The target was acetoacetate decarboxylase from Actinomycetes. The site was a largely hydrophobic patch of strands and adjoining loops, with several prolines and arginines.

Target sequence: MSTHLIQGRKVAMPVQIRRAAVASAMFAVPAGTAQQIIDYSGLQVLRPLPGRAICSLAFVRYVDGDLGPYHEFAVAFLVRDPLGGSGPGRNVGVFIHWLPVDQGFTLEAGRSIWGFPKLMAELPLDLDGAVRRCAVRVDGQLVAAVAIRPGLPVPTRGAAPEVVAFSCLDGVTRRVPWSVRPEGVRFRPGGAVVRVGDPAGHPVADELHRLGLHRARALSSTTAAQVRMTFHDAQPLG

Starting minibinder, 77 residues: NDYEKLKKLFLKHAKEYSTNPEVREKLAKALYDFLKKHGGKFFGVPISEISFEEFKKAFDFFDFFFFFFFFFFFFER

The two are predicted to dock like this:
């Protein structure tokens, strides 16, 4: 068992998130563009069809856990896990490209422990209303605003398989095993409305425009009323 | 009807999906044939423009619940 020293506090591994809420949407995006955006990672985007990749936009309210409460927004891509096994879902992971947060402890912890590219942003979100909403501003500039309408309840049978996240910070790509135990999951086709900020106002807004995400139709949307997560130590790749 | 038969077939094999590639291919073929018969789409592309070889590769990347919810929620409207 390892510990990390973050802002003078010991953080024991694995990190536990005991209560959070999540909304997310998946989008089909041009694979070439997605690959160019994440080339710095050395990872390969998943291509379910030639020319198509998957970008996920997600926002999380963390209520109770080892990193304290905070809000988080993610721009992520589905990628092949170079260390993955055979079988469905065993060779797929989620690369975290952009991960703004609104709390300094998690910013340092995320960067130090896992290489997650956390940065401070203004992150008003609402995960209690009928429409789940998040807006992300950096230095007053809107980067993205996402609204998600929940779908129908779906069963959460058995333990979910372990999910793999990937990060790349300061030239080091890391593989991060994590487990997610959601409750109150709802799923639907579509369901997301996305507004991307001025491409001149922030590099990520430009990337989201190039991916065609401004006013894009989502493939699907998922919400979870409660989520528990366990994050293990990162594994540097190559 | 064809939809209910396909849904039953998926549920029958849910436990074997992750570990048995013959089951995955069987389910991929059944869904592919269903989409071809009914003029369906996959990732916004008409199924008539997708070969079975391209289509079945998705069954190596996505888990059972992705296909079950994506197609059975979408198709029902």
């Amino acid at each position: 068992m390892s510990t990390h020293l973050i802002q003078g506090r010991k953080v024991a591994m694995p990190v536990q998130i005991r209560r959070a809420a999540v909304a997310s949407a998946m989008f089909a995006v041009p694979a070439g563009t997605a690959q160019q955006i994440i080339d710095y990672s050395g990872l390969q985007v998943l291509r379910p069809l030639p020319g198509r990749a998957i970008c996920s936009l997600a926002f999380v309210r963390y209520v109770d856990g080892d990193l304290g409460p905070y809000h988080e927004f993610a721009v992520a891509f589905l990628v092949r896990d170079p260390l993955g096994g055979s079988g469905p879902g065993r060779n797929v992971g989620v690369f975290i490209h952009w991960l703004p947060v609104d709390q300094g402890f998690t910013l340092e912890a995320g960067r130090s422990i896992w290489g997650f590219p956390k940065l401070m942003a203004e992150l008003p979100l609402d995960l209690d209303g009928a429409v789940r909403r998040c807006a992300v501003r950096v230095d007053g500039q809107l980067v993205a605003a996402v609204a998600i309408r929940p779908g129908l309840p779906v069963p959460t049978r058995g333990a979910a398989p372990e999910v793999v996240a990937f990060s790349c910070l300061d030239g080091v790509t890391r593989r991060v095993p994590w487990s997610v135990r959601p409750e109150g999951v709802r799923f639907r086709p579509g369901g997301a409305v996305v507004r991307v900020g001025d491409p001149a106002g922030h590099p990520v807004a430009d990337e989201l425009h190039r991916l065609g995400l401004h006013r894009a139709r989502a493939l699907s949307s998922t919400t979870a009323a409660q989520v528990r997560m366990t994050f293990h130590d990162a594994q540097p790749l190559g | 009807n064809d939809y209910e038969k396909l849904k039953k077939l998926f549920l029958k094999h849910a436990k074997e999906y992750s570990t048995n590639p013959e089951v995955r291919e069987k389910l991929a073929k059944a869904l592919y044939d269903f989409l071809k018969k009914h003029g369906g789409k996959f990732f916004g592309v008409p199924i008539s423009e997708i070969s079975f070889e391209e289509f079945k590769k998705a069954f190596d990347f996505f888990d059972f619940f992705f296909f079950f919810f994506f197609f059975f929620f979408f198709f029902e409207r």

All structures and binding outcomes here were computed from modelled interfaces, and none was measured.

The first design combined R24Q in helix 2 with F59L in helix 3. The starting binder had no reliable pose, so neither old residue had assignable contacts. The pair was inferior by the score and was dropped. Its placement was also uncertain, leaving no structural explanation.

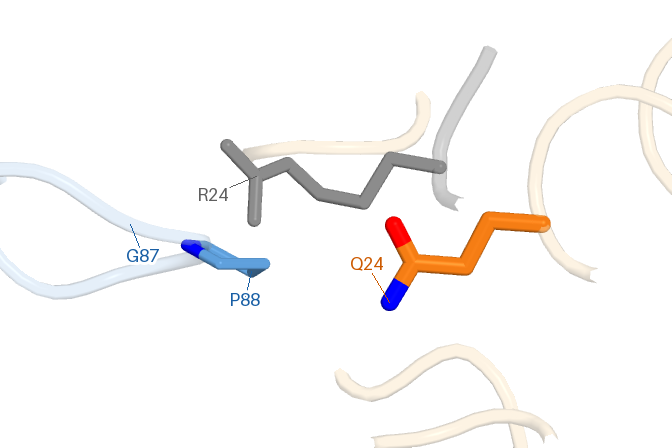
R24Q near target Gly87 and Pro88, with the old side chain gray, the new one orange and target residues blue. Throughout, dashed lines are the polar contacts of just the one model drawn; the text follows the consensus of the predictions, so the two can differ.

F61M replaced a helix 3 phenylalanine, whose contacts were likewise unknown. The calculation favored it, and it became the best design so far. The binder now had a defined pose, with Met61 against target Leu46, Arg47 and Pro48 and a backbone-to-backbone hydrogen bond to target Gly89. Flexible methionine probably fitted these loops more easily than a rigid ring.

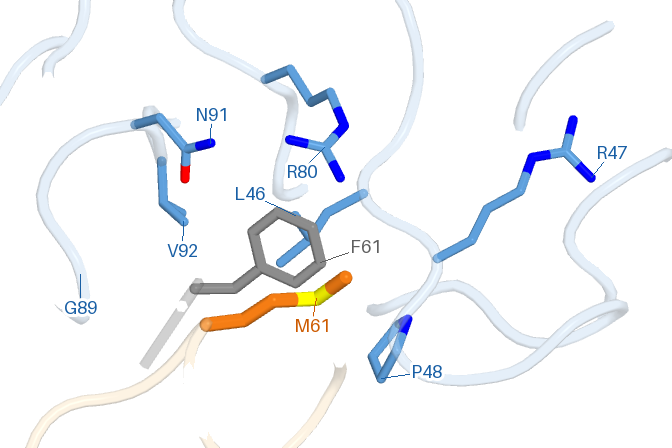
F61M among target Leu46, Arg47, Pro48 and Gly89.

F65E and F69Y were added in helix 4, where Phe65 had touched target Arg157 and Phe69 had lain against target Val154, Pro155 and Phe187. This design was more likely to bind, by the model, and both substitutions were kept. Glu65 formed a salt bridge with Arg157, while Tyr69 retained Val154 and Phe187 and hydrogen-bonded to the Pro155 backbone. Binder Phe73 gained contact with Phe187 as binder Phe74 left target Leu152, Phe187 and Arg188. Either new polar interaction could have helped.

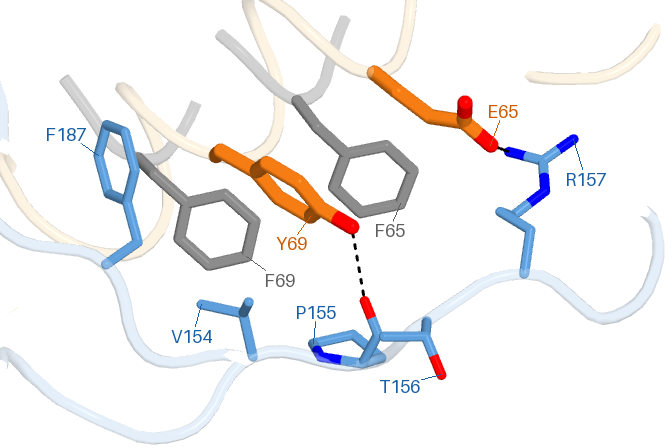
F65E and F69Y with target Val154, Pro155, Arg157 and Phe187.

R24A and A58S changed residues that had rested on target Pro88 and Pro48, respectively. The calculation disfavored the pair. Ala24 made no lasting contact, while Ser58 stayed on Pro48 and hydrogen-bonded to its backbone. Binder Tyr69 also traded packing on target Phe187 for Pro155. The lost contacts may have outweighed the new bond.

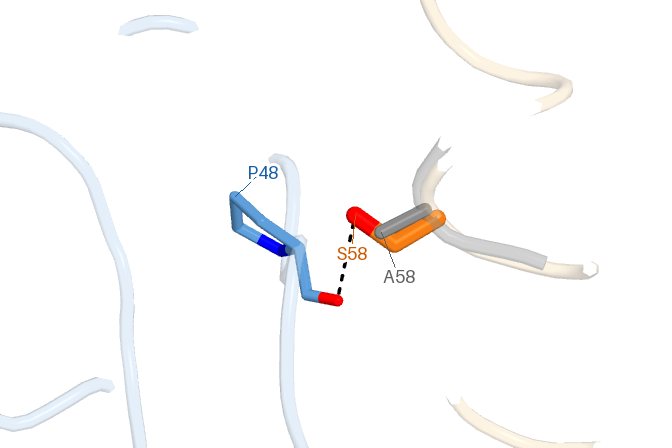
A58S beside target Pro48.

M61E put a charge where methionine had met target Leu46, Arg47 and Pro48. It was inferior by the score, so Met61 stayed. Glu61 kept the Leu46 contact and the backbone bond, and gained a salt bridge with target Arg80, but lost Arg47 and Pro48. Binder Phe73 also left target Leu152. An ion pair apparently could not replace the nonpolar packing.

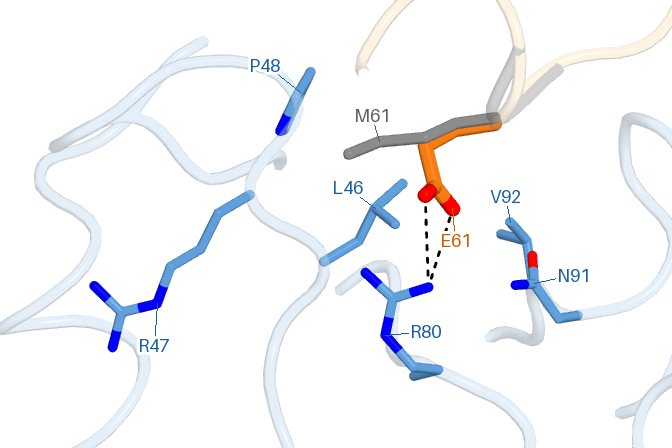
M61E with target Leu46, Arg47, Pro48 and Arg80.

The next design paired F64I with Y69D. Phe64 had no consistent partner, whereas Tyr69 had engaged target Val154, Pro155 and Phe187. By the model, the result was less likely to bind. Ile64 remained unengaged, Asp69 exchanged the tyrosine's contacts for a salt bridge with target Arg157, and binder Phe43 lost target Leu219. Removing the tyrosine ring was the likelier cause, though it was not tested alone.

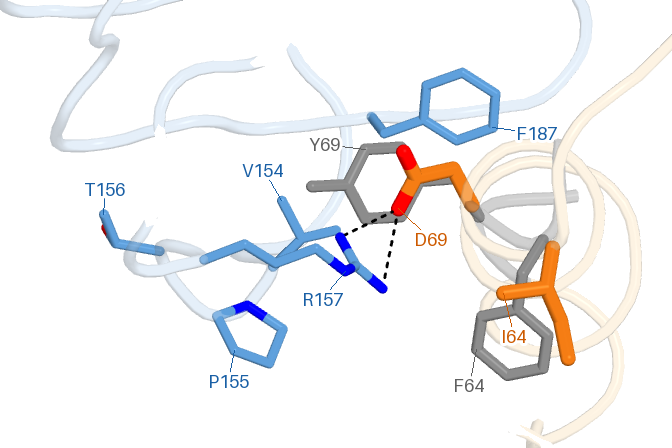
Y69D and F64I, shown with target Val154, Pro155, Arg157 and Phe187.

F43Y altered a loop residue that had touched target Pro48, Ile54 and Leu219, and the accompanying F74M altered one on target Pro189. The design was disfavored by the calculation. Tyr43 kept the same partners, and Met74 added target Phe187 to Pro189, so the contacts did not explain the decline.

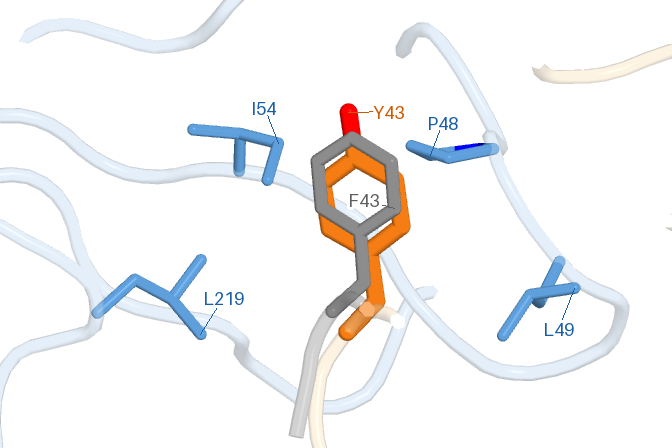
F43Y among target Pro48, Leu49, Ile54 and Leu219.

D60A and D63E replaced aspartates that had only grazed the target loop from Gly87 to Gly89. The score was inferior to that of the best design so far. Both new residues remained peripheral. Helix 4 contacts shifted, with binder Phe73 losing target Phe187, but no clear cause emerged.

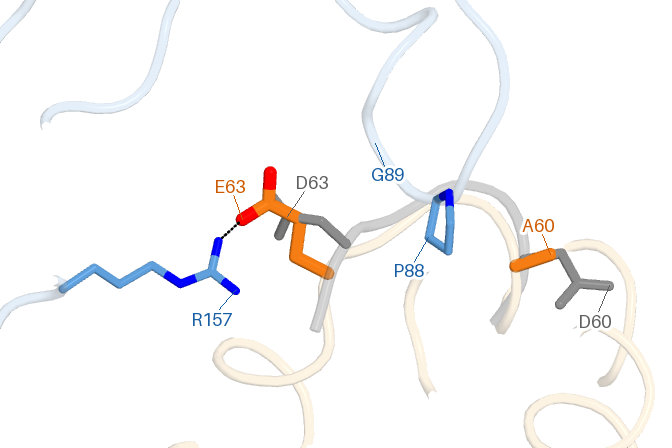
D60A and D63E with target Pro88, Gly89 and Arg157.

F73D removed a ring that had nestled against target Leu152, Phe187, Arg188 and Pro189. The model rated this design less likely to bind. Asp73 merely brushed Leu152 and Phe187, suggesting that a short, charged side chain could not cover this mostly nonpolar surface.

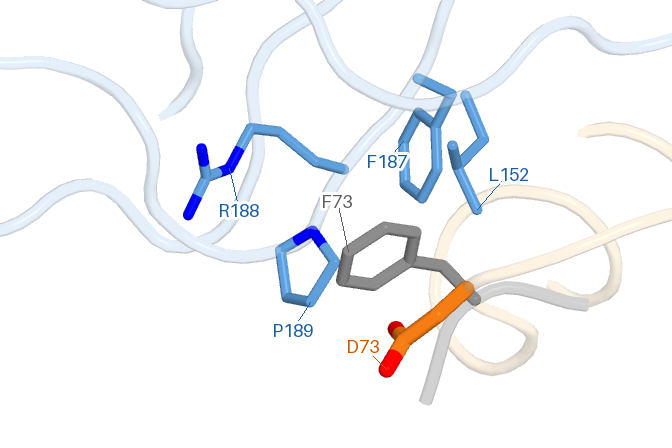
F73D facing target Leu152, Phe187, Arg188 and Pro189.

F73Y added a hydroxyl to the same ring on that patch. The score was essentially unchanged, and Phe73 was retained. Tyr73 kept all the phenylalanine's partners, so the ring seemed to supply the useful packing.

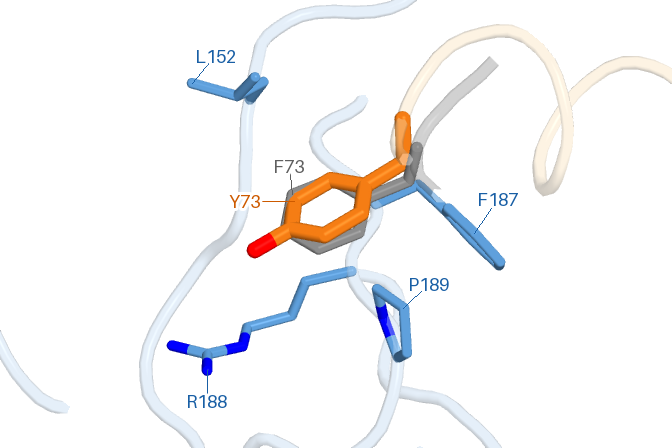
F73Y facing target Leu152, Phe187, Arg188 and Pro189.

R24W placed tryptophan where arginine had leaned on target Pro88. It was strongly disfavored by the calculation, and the binder could no longer be placed reliably. A bulky, rigid indole may not have fitted where the flexible arginine had.

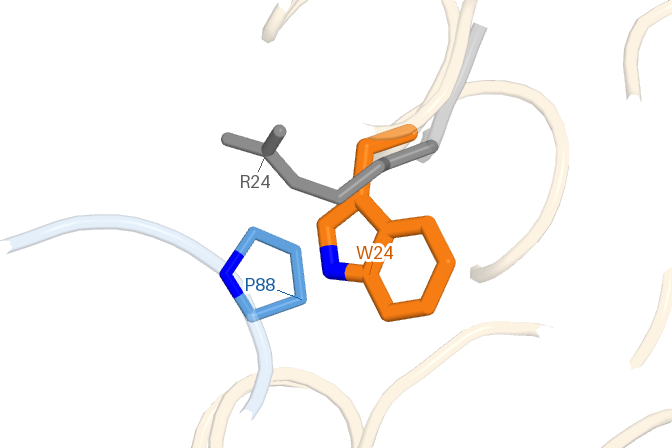
R24W beside target Pro88.

I50N and E65K came together. Ile50 had contacted target Leu49, and Glu65 had paired with target Arg157. The design was far less likely to bind, by the model, and had no dependable pose. Losing a hydrophobic contact, placing a positive charge near Arg157, or both could have been responsible.

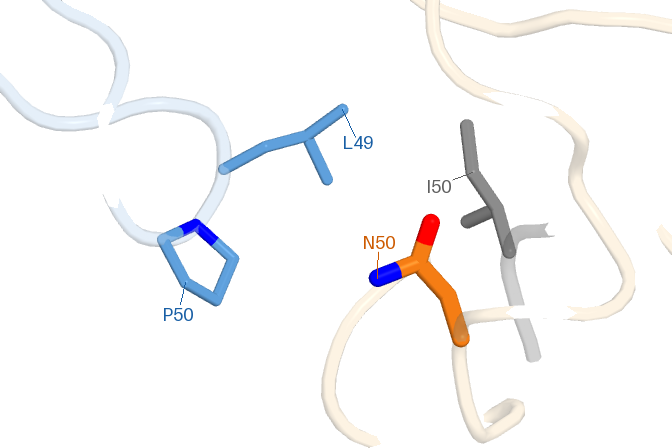
I50N near target Leu49 and Pro50.

A58F enlarged the small side chain that had sat against target Pro48. By the score it was far inferior, and the pose became uncertain. Helix 3 probably approached the target too closely here to admit a ring.

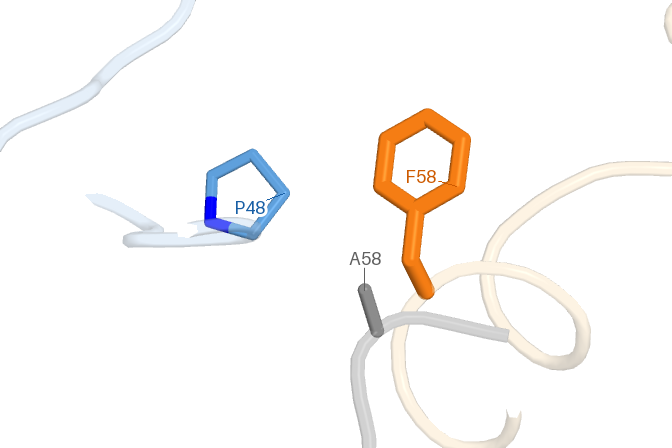
A58F beside target Pro48.

A58W and M61Y introduced aromatics where Ala58 had touched target Pro48 and Met61 had spanned target Leu46 to Pro48. The calculation heavily disfavored them, and no trustworthy pose emerged. Crowding would fit the earlier results with phenylalanine at each position, though the two effects were not separated here.

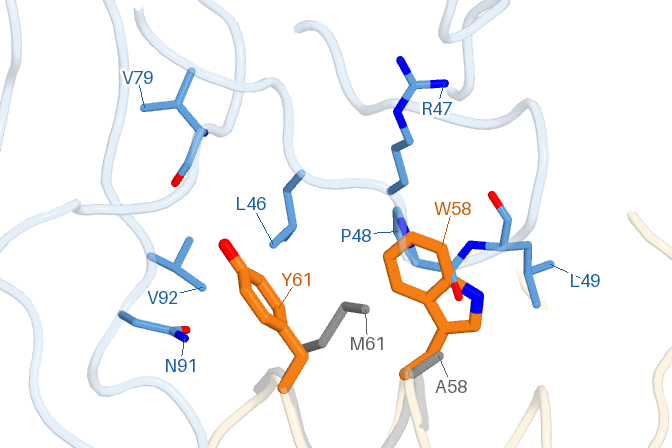
A58W and M61Y laid onto the earlier design's pose, with target Leu46, Arg47, Pro48 and Leu49.

F62L and F70Q replaced two interface rings. Phe62 had touched target Leu46 and Pro48, and Phe70 had touched target Phe187, Leu219 and Ser220. Far superior by the score, this became the best design so far. Leu62 kept Pro48, and Gln70 hydrogen-bonded to the Leu219 backbone. Binder Phe43 gained packing against target Ala28 and Arg52, plus a backbone hydrogen bond to Arg52. Meanwhile, binder Met61 lost Pro48 and binder Tyr69 lost its bond to target Pro155. The smaller side chains may have let the binder settle more snugly, but neither substitution could be credited alone.

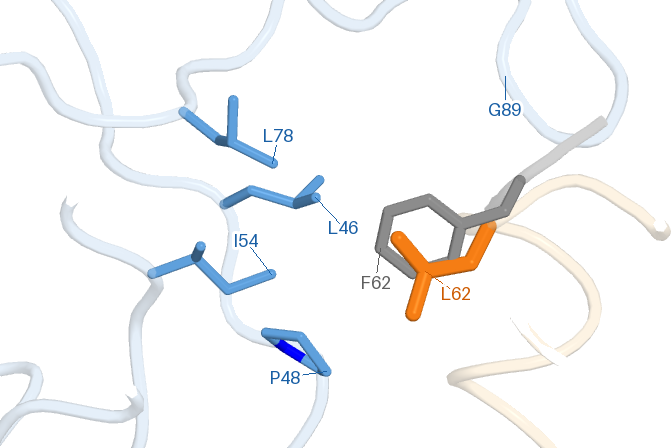
F62L among target Leu46, Pro48, Ile54 and Leu78.

E54D shortened a helix 3 residue that had skimmed target Pro48, Leu49 and Pro50. The calculation had no real preference, and the substitution was not kept. Asp54 rested against Pro50, a contact that apparently added little.

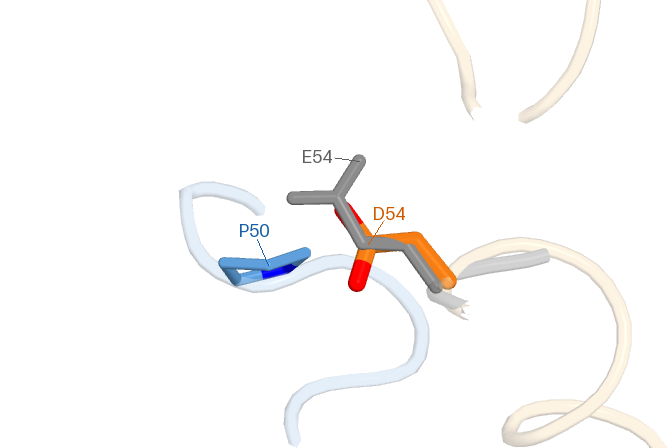
E54D beside target Pro50.

E54D was then combined with D60N, at an aspartate in faint contact with target Gly87 and Pro88. By the model, binding was about as likely as before, and neither was adopted. Asp54 again met target Pro50 and Asn60 stayed marginal, suggesting that the charge at position 60 mattered little.

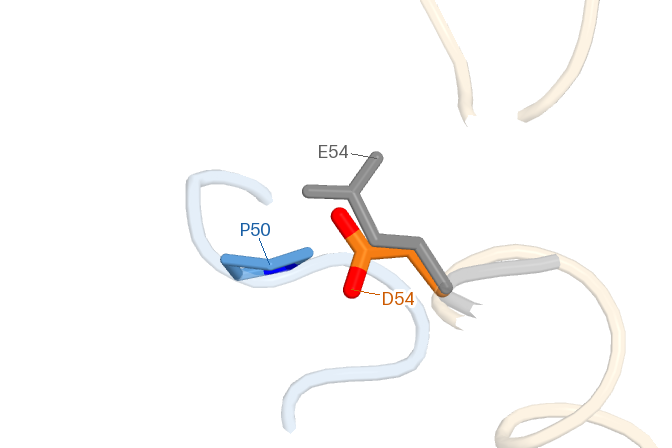
E54D in the paired design, with target Pro50.

D60N was also paired with F75A. Asp60 had lightly touched target Gly87 and Pro88, and Phe75 had no stable target contact. The score stayed about level, and the pair was not carried forward. Asn60 still grazed the loop and Ala75 found no partner, consistent with both lying outside the core interface.

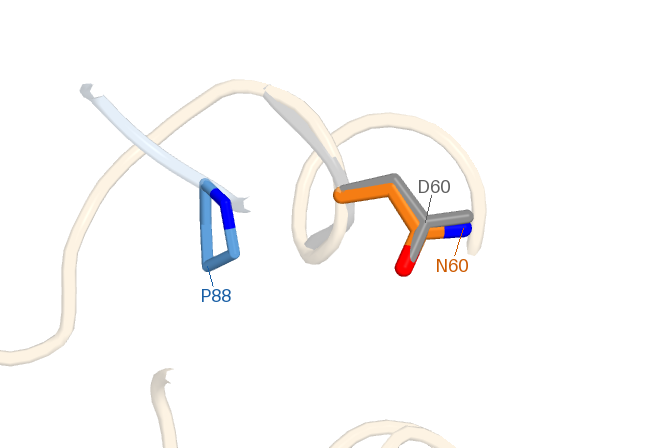
D60N near target Pro88.

The best design overall carried F61M, F62L, F65E, F69Y and F70Q. It was far superior to the start by the score and had a confidently predicted interface.

Final sequence: NDYEKLKKLFLKHAKEYSTNPEVREKLAKALYDFLKKHGGKFFGVPISEISFEEFKKAFDMLDFEFFFYQFFFFFER

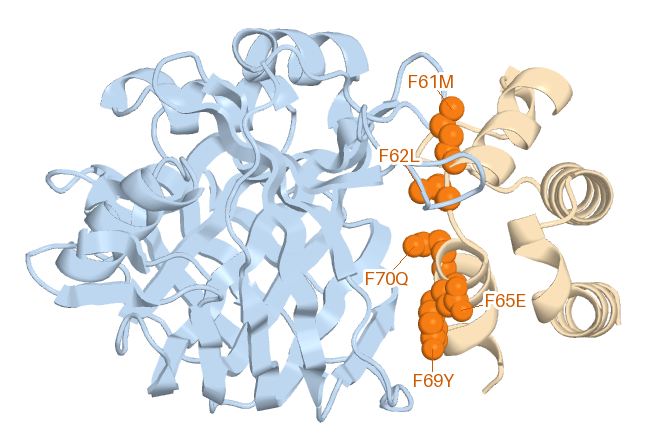
The final complex, with the target pale blue, the binder pale orange and side chains that differ from the start as orange spheres.

The predictions favored a binder that surrounded the target's Leu46 to Leu49 stretch with nonpolar side chains of suitable size: small Ala58, flexible Met61 and aliphatic Leu62, with Phe42, Val45 and Ile50 on target Leu49. Binder Phe43 reached from that loop to the neighboring strands, Phe66 covered target Met26, and Tyr17 and Arg24 rested on target Pro88. Rings at binder positions 69 and 73 suited the patch around target Leu152, Val154 and Phe187, with binder Phe74 alongside. Polar Gln70, bonded to the target backbone, was favored together with Leu62. Glu65 was favored together with Tyr69, although its salt bridge was not among the final contacts.

The calculation disfavored bulky rings at binder positions 24, 58 and 61, and the combination of a polar residue at 50 with a positive one at 65. It also disfavored designs with acidic residues at 61, 69 or 73, even where a new salt bridge took the place of the lost packing.